Researcher: The site on Arabidopsis chloroplastic glutaredoxin-S16 mixes hydrophobic side chains with lysines, arginines and exposed backbone. A binder has to cover the greasy parts while satisfying polar groups that would otherwise face water.

The target is: ASAVKSLTETELLPITEADSIPSASGVYAVYDKSDELQFVGISRNIAASVSAHLKSVPELCGSVKVGIVEEPDKAVLTQAWKLWIEEHIKVTGKVPPGNKSGNNTFVKQTPRKKSDIRLTPGRHVELTVPLEELIDRLVKESKVVAFIKGSRSAPQCGFSQRVVGILESQGVDYETVDVLDDEYNHGLRETLKNYSNWPTFPQIFVKGELVGGCDILTSMYENGELANILN

The starting 71-residue minibinder is: SQDAAFDYAFGVFETGEEDEEFREEILARLSGEDRRAVREFERSVREEPDDEGNDALLNKVLIILYDLFSQ

In silico complex, binder last:
């Protein structure tokens, strides 16, 4: 069996030899210019991942160790990742700084255009919690949530279209949920009416609280109050 | 278990499909910020499975799950 070598047994490659870093899947470790381990990661293309880190955090990228897994199996990859991290913990007492929960230095991603939220995995999957709880979690975890008829890119009613237009004009990070999506949001329309005690759609929640529908959001937009509540 | 949580993350990473049973167990134990990170990972893989940023999201989720099950 082709086990990945330990961190100690793995050759440290200076970043100046970046061309020798393989475009293969596996586990990799990033060391700073003082030879301190900063991050252990898994990648489908180690060369690309290291290159991205060098571009985003060059001050932390002095050298790397790589452990190639040519026939990637999730068990092999996660075991190698865990073993490298645990080897470092054994020596230092803590995870590498880039692997500490809450530190996004090596896992930061540029925001991109969002799609609609799917509240459930689909009609063919039994829910283990009530749909009302899924709604509650979403509205409390997201700053702005709009439950609309149709998708973000193709609203199916004029009221939903206006709400999306207003929210886009504000430049805020917001989520949308298509209440007409029978596969992934089955039962949402009726459940949401009970949850919010509001009989119509769209429904807009800000910081976990129902603001109202299209008319109320439009009024807030037109009188300048919307930016204040979105802040 | 930790192994089951990693299997979940890789299952999403490979297929874009969610295991609702284990998903709910994980989500119930996470902070709101960490739940949001898992949701972003799931959505990104589903919508753009070949996106280079999905490796970063996978690593973020692995960090979260490792910490959760190491307590």
């Amino acid at each position: 069996a082709s086990a990945v070598k330990s961190l100690t047994e793995t050759e440290l490659l200076p970043i100046t030899e970046a061309d020798s870093i393989p475009s293969a899947s596996g586990v990799y470790a990033v060391y700073d210019k003082s030879d301190e381990l900063q991050f252990v990661g898994i990648s489908r293309n180690i060369a690309a991942s290291v290159s991205a880190h060098l571009k985003s955090v060059p001050e932390l990228c002095g050298s790397v160790k790589v452990g190639i897994v040519e026939e990637p199996d999730k068990a092999v990859l996660t075991q190698a990742w865990k073993l490298w991290i645990e080897e470092h913990i054994k020596v230092t007492g803590k995870v590498p700084p880039g692997n500490k929960s809450g530190n996004n230095t090596f896992v930061k991603q540029t925001p991109r255009k969002k799609s609609d939220i799917r509240l459930t995995p689909g009609r063919h999957v039994e829910l283990t919690v009530p749909l009302e709880e899924l709604i509650d979690r979403l509205v409390k975890e997201s700053k702005v949530v709009a439950f609309i008829k149709g998708s973000r890119s193709a609203p199916q009613c004029g009221f939903s279209q206006r709400v999306v237009g207003i929210l886009e004009s504000q430049g805020v990070d917001y989520e949308t949920v298509d209440v007409l999506d029978d596969e992934y949001n089955h039962g949402l329309r009726e459940t949401l009416k009970n949850y919010s005690n509001w009989p119509t759609f769209p429904q807009i929640f800000v910081k976990g609280e129902l603001v109202g529908g299209c008319d109320i959001l439009t009024s807030m937009y037109e009188n300048g109050e919307l930016a204040n509540i979105l802040n | 278990s930790q192994d089951a949580a990693f299997d979940y993350a890789f299952g999403v990473f490979e297929t874009g499909e969610e295991d609702e049973e284990f998903r709910e167990e994980i989500l119930a134990r996470l902070s709101g910020e960490d739940r949001r990170a898992v949701r972003e990972f799931e959505r990104s893989v589903r919508e753009e499975p070949d996106d280079e940023g999905n490796d970063a999201l996978l690593n973020k989720v692995l960090i979260i799950l490792y910490d959760l099950f190491s307590q």

Modeller: All structures and binding effects here are computed, not measured. Each round mutates the baseline, the best design so far.

Researcher: Binder Q2, in helix 1, hydrogen-bonds to target K82. Does Q2R give the target a stronger partner?

Modeller: No, a far weaker one is predicted. The arginine forms a salt bridge with target E86 instead, and binder F10 loses target L77. Switching partners may disturb how the helix sits. Q2 stays.

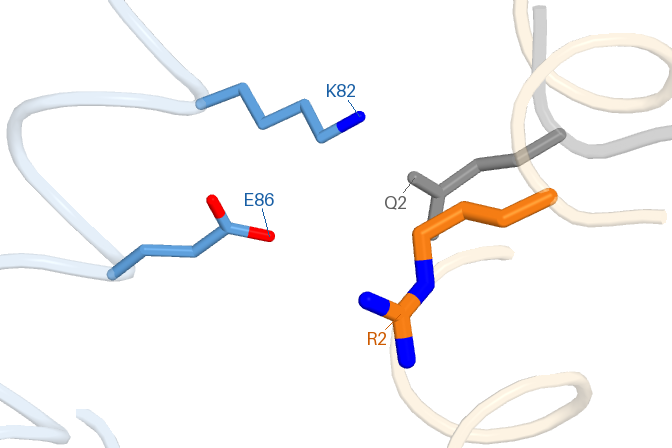
Q2R beside target K82 and E86, with the old side chain gray, the new one orange and target residues blue. Each close-up shows one of several predicted models, with close polar atoms joined by dashes; only those that persist from model to model count as bonds in the text.

Researcher: Binder F6 rests against target T78, W81 and K82, and binder K60 against target V107. Does F6L with K60R damage binding?

Modeller: It doesn't; predicted binding improves, and both enter the baseline. Each keeps its partners, while binder D7 gains a hydrogen bond to target T78. The smaller leucine may let helix 1 settle, but neither mutation can be credited alone.

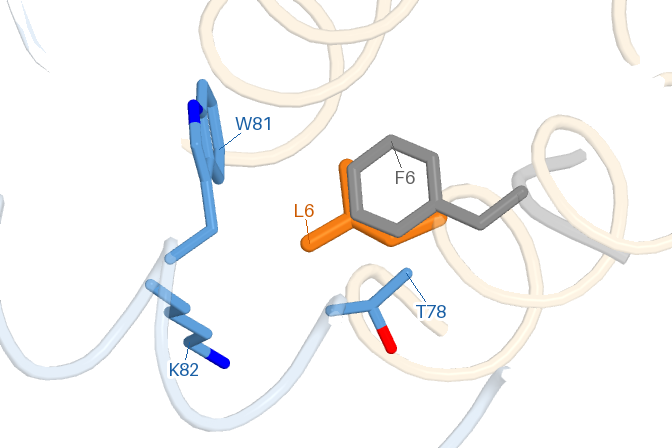
F6L with target T78, W81 and K82.

Researcher: Binder F10 lies against target K74, L77 and T78. After F10M, does the binder attach better?

Modeller: Yes, it is predicted to attach better, so M10 is kept. Methionine meets the same residues, and binder E14 now reaches target K74. A flexible chain probably fits this helical surface better than a rigid ring.

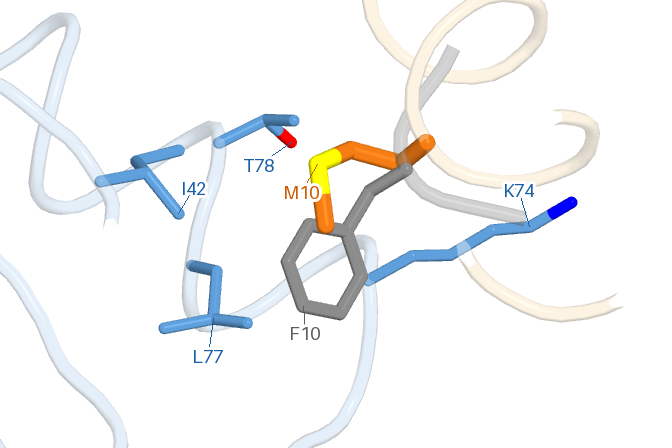
F10M with target I42, K74, L77 and T78.

Researcher: Binder G53, in helix 4, only grazes target Q109. Is G53R good or bad for binding?

Modeller: Neither, as modelled, so the baseline stands. Arginine lies against target R112 and pairs with D173, but repulsion from target R112 and K114 may offset that. Binder P49 and D51 also lose their backbone hydrogen bonds to target R44.

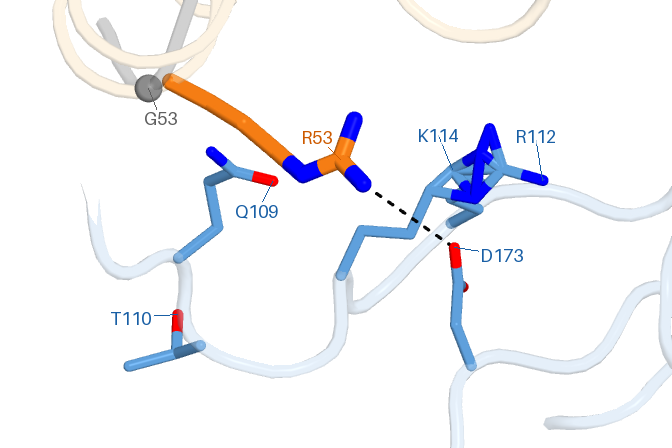
G53R with target Q109, R112, K114 and D173.

Researcher: Binder loop residue D51 salt-bridges target R112, and its backbone bonds to target R44. How does D51W change binding?

Modeller: It leaves predicted binding as is, and isn't kept. Tryptophan preserves the backbone bond and covers target Q109 and R112, apparently trading a charge pair for packing of similar worth.

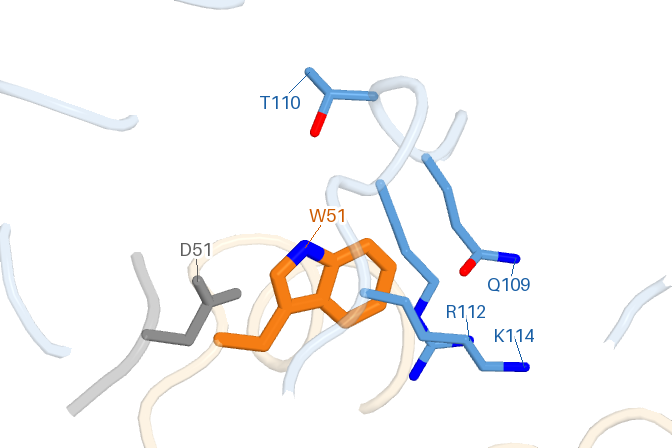
D51W with target Q109, T110, R112 and K114.

Researcher: Binder V38 has no steady partner, R60 touches target V107, and D67 touches target S101. Does the V38L, R60Y, D67E variant gain or lose affinity?

Modeller: Neither; computed affinity is conserved, and the baseline stays. L38 remains off the interface, Y60 keeps target V107, and E67 hydrogen-bonds to target S101. Such bonds may do little more than replace those to water.

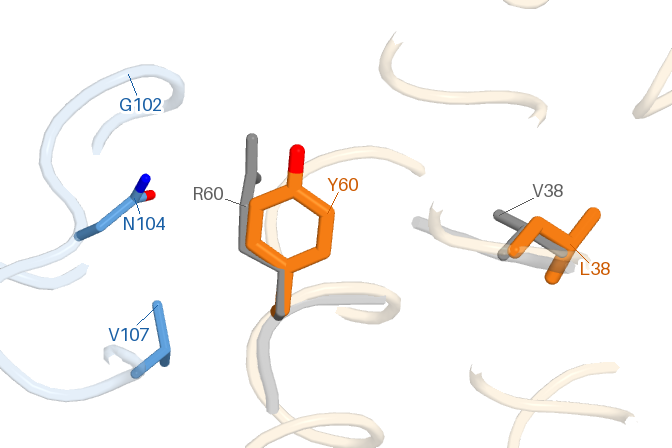
R60Y and V38L with target G102, N104 and V107.

Researcher: Binder R43, in helix 3, pairs with target E175. Does R43Y make a stronger partner?

Modeller: No, an equivalent one is predicted, so R43 stays. Tyrosine lies along target S115 through R118 and bonds to the backbone of D116. Losing the salt bridges to target E175 and, elsewhere, R112 may cancel the gain.

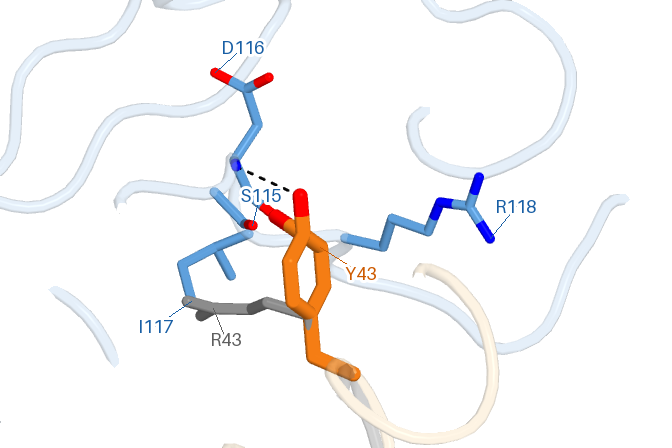
R43Y with target S115 through R118, the old binder laid onto the new pose.

Researcher: Binder Y66, in helix 4, covers target W81, K82 and I85 and hydrogen-bonds to E86. Does Y66K damage binding?

Modeller: It does; predicted binding suffers greatly, and Y66 stays. Lysine still reaches target W81 and I85 and salt-bridges E86, but binder L6 loses target T78 and W81. A charge pair seems a poor substitute for a broad ring on this hydrophobic patch.

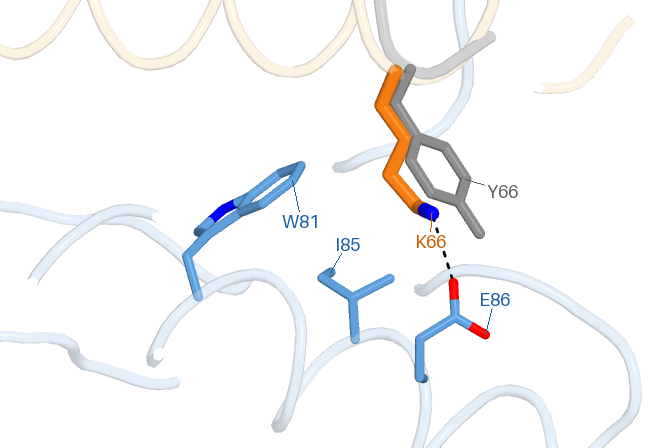
Y66K with target W81, I85 and E86, the old binder laid onto the new pose.

Researcher: Binder G11 just brushes target K74, binder E48 has no lasting contact, and A56 touches target V107. Are G11D, E48H and A56F together good or bad?

Modeller: Good, though the predicted gain is slight, and all three carry forward. D11 salt-bridges target K74, which binder E14 releases. F56 spans target A52, H53 and V107, while H48 finds no steady partner. Either the charge pair or the added packing could be responsible.

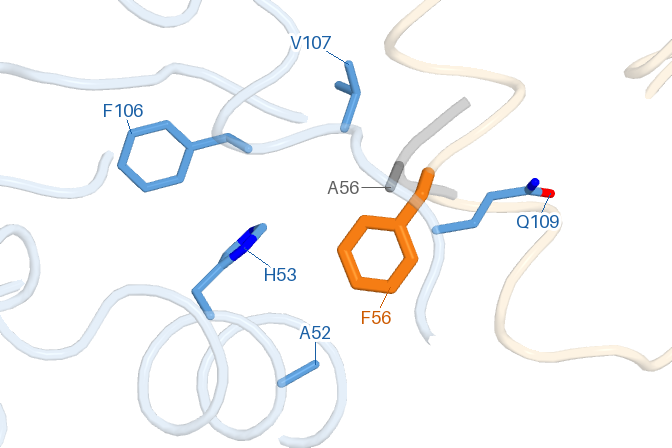
A56F with target A52, H53, V107 and Q109.

Researcher: Binder D11 pairs with target K74, L57 touches target Q109, and I63 meets target N99 and S101. How do D11N, L57E and I63A change binding?

Modeller: They leave modelled binding about the same and are dropped. N11 hydrogen-bonds to target K74, E57 salt-bridges target R112, and A63 retains only target N99. New polar contacts may balance the reduced packing.

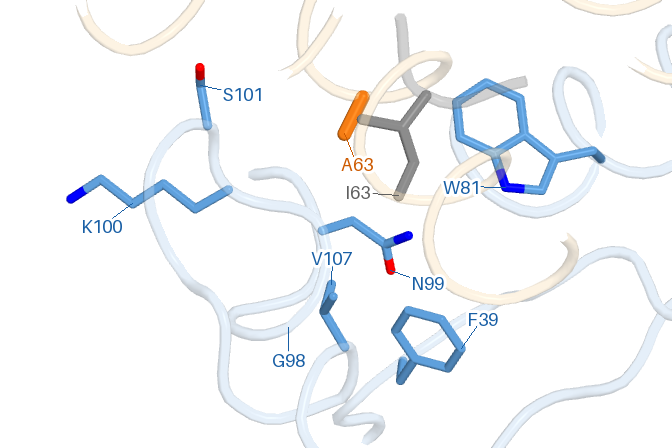
I63A with target F39, W81, N99 and S101.

Researcher: Binder L6 touches target T78, W81 and K82, D11 pairs with target K74, and binder S70 has no steady partner. Do L6F, D11N and S70T gain or lose affinity?

Modeller: Neither; expected affinity is conserved, and the baseline holds. F6 touches only target T78, N11 hydrogen-bonds to target K74, and T70 stays clear. The contacts don't explain why the thinner packing costs so little.

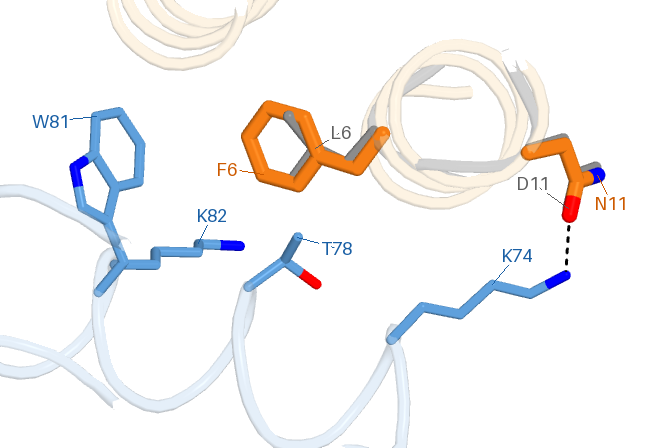
L6F and D11N with target K74, T78, W81 and K82, the old binder laid onto the new pose.

Researcher: Binder D7 skims target K74 and T78, R60 touches target V107, and L62 sits against target I42 and W81. Do D7Q, R60I and L62Y make a stronger partner?

Modeller: No, a weaker one is predicted, so none is kept. Q7 remains marginal and I60 keeps target V107. Y62 adds a hydrogen bond to target T78, but binder L6 loses target W81 and M10 loses target T78. The larger ring may crowd helix 1, though its effect isn't isolated.

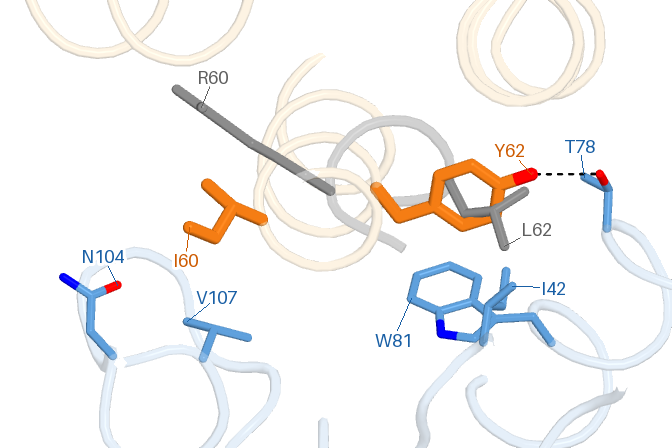
L62Y and R60I with target I42, T78, W81 and V107.

Researcher: Binder F13 leans on target R44, R60 on target V107, and I63 on target N99 and S101. Do F13L, R60Y and I63D damage binding?

Modeller: They do; computed binding suffers, and they are discarded. L13 keeps target R44, Y60 extends over target G102 through N104, and D63 hydrogen-bonds to target N99. However, helix 4 loses contacts at binder D55, F56 and L57. Partly burying the new carboxylate is one possible cause.

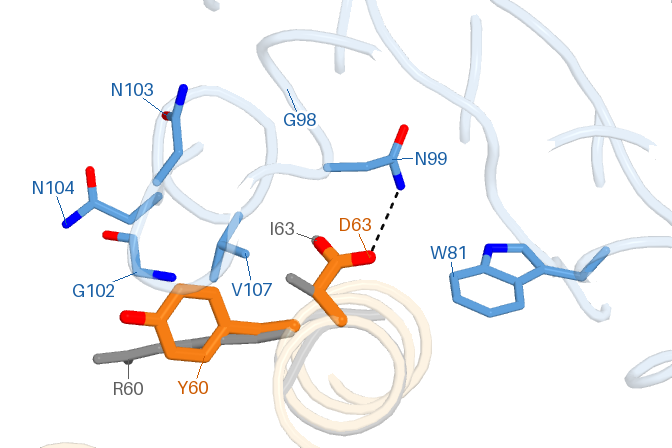
I63D and R60Y with target N99, G102, N104 and V107, the old binder laid onto the new pose.

Researcher: Binder Q2 bonds to target K82, R60 touches target V107, and D67 touches target S101. After Q2R, R60Y and D67L, does the binder attach better?

Modeller: No, it is predicted to attach less well, so the baseline stays. R2 pairs with target E86, Y60 bonds to the backbone of target G102, L67 loses steady contact, and the pose shifts. Q2R is a plausible contributor, given its effect alone.

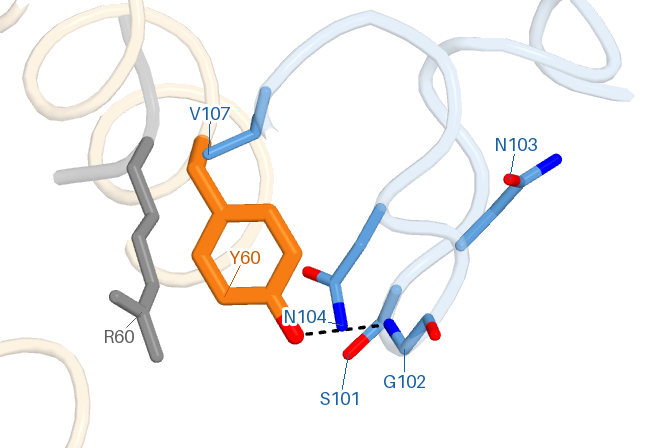
R60Y with target S101 through N104 and V107.

Researcher: Binder E18, in a loop, V38 and G53 all lack steady target contacts now. Are E18Y, V38I and G53R good or bad for binding?

Modeller: Good, by prediction, and all three are kept. R53 lies against target Q109 and R112 and bonds to the backbone of T110. Y18 and I38 stay off the interface but might act through the binder's fold. G53R alone was neutral on an earlier baseline, so the credit remains unresolved.

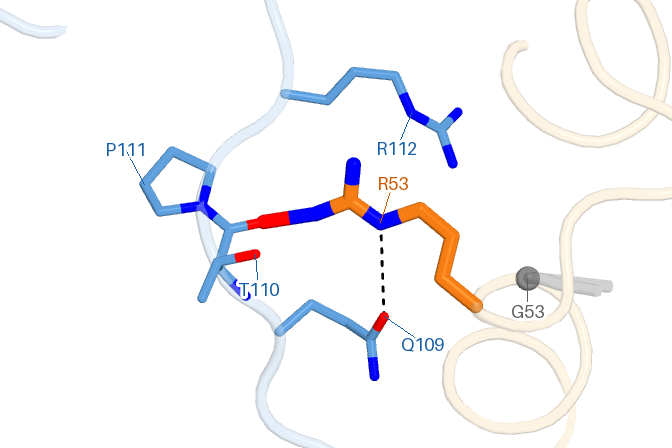
G53R with target Q109 through R112.

Researcher: Which design is best overall?

Modeller: The one carrying F6L, F10M, G11D, E18Y, V38I, E48H, G53R, A56F and K60R. It is predicted to bind far better than the start, with a confidently modelled interface.

Its sequence is: SQDAALDYAMDVFETGEYDEEFREEILARLSGEDRRAIREFERSVREHPDDERNDFLLNRVLIILYDLFSQ

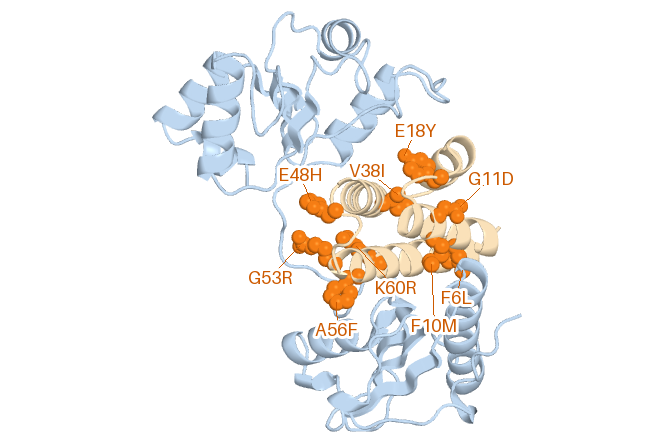
The final complex, with the target pale blue, the binder pale orange and mutated side chains as orange spheres.

Researcher: What does this target want from a binder?

Modeller: The predictions favor hydrophobic cover for target I42 and the helix from K74 to I85, supplied by binder L6, flexible M10, L62 and aromatic Y66. Around that, the best design retains polar anchors: binder Q2 and D3 on target K82, and binder D51, D55 and N59 along target I42 through R44.

Only in combination do they support an acid at binder position 11 facing target K74, a ring at 56 against target A52 and H53, and arginines at binder positions 53 and 60. They argue most clearly against Q2R and Y66K, despite the salt bridge each makes, and more tentatively against extra bulk at 62 or a charge at 63.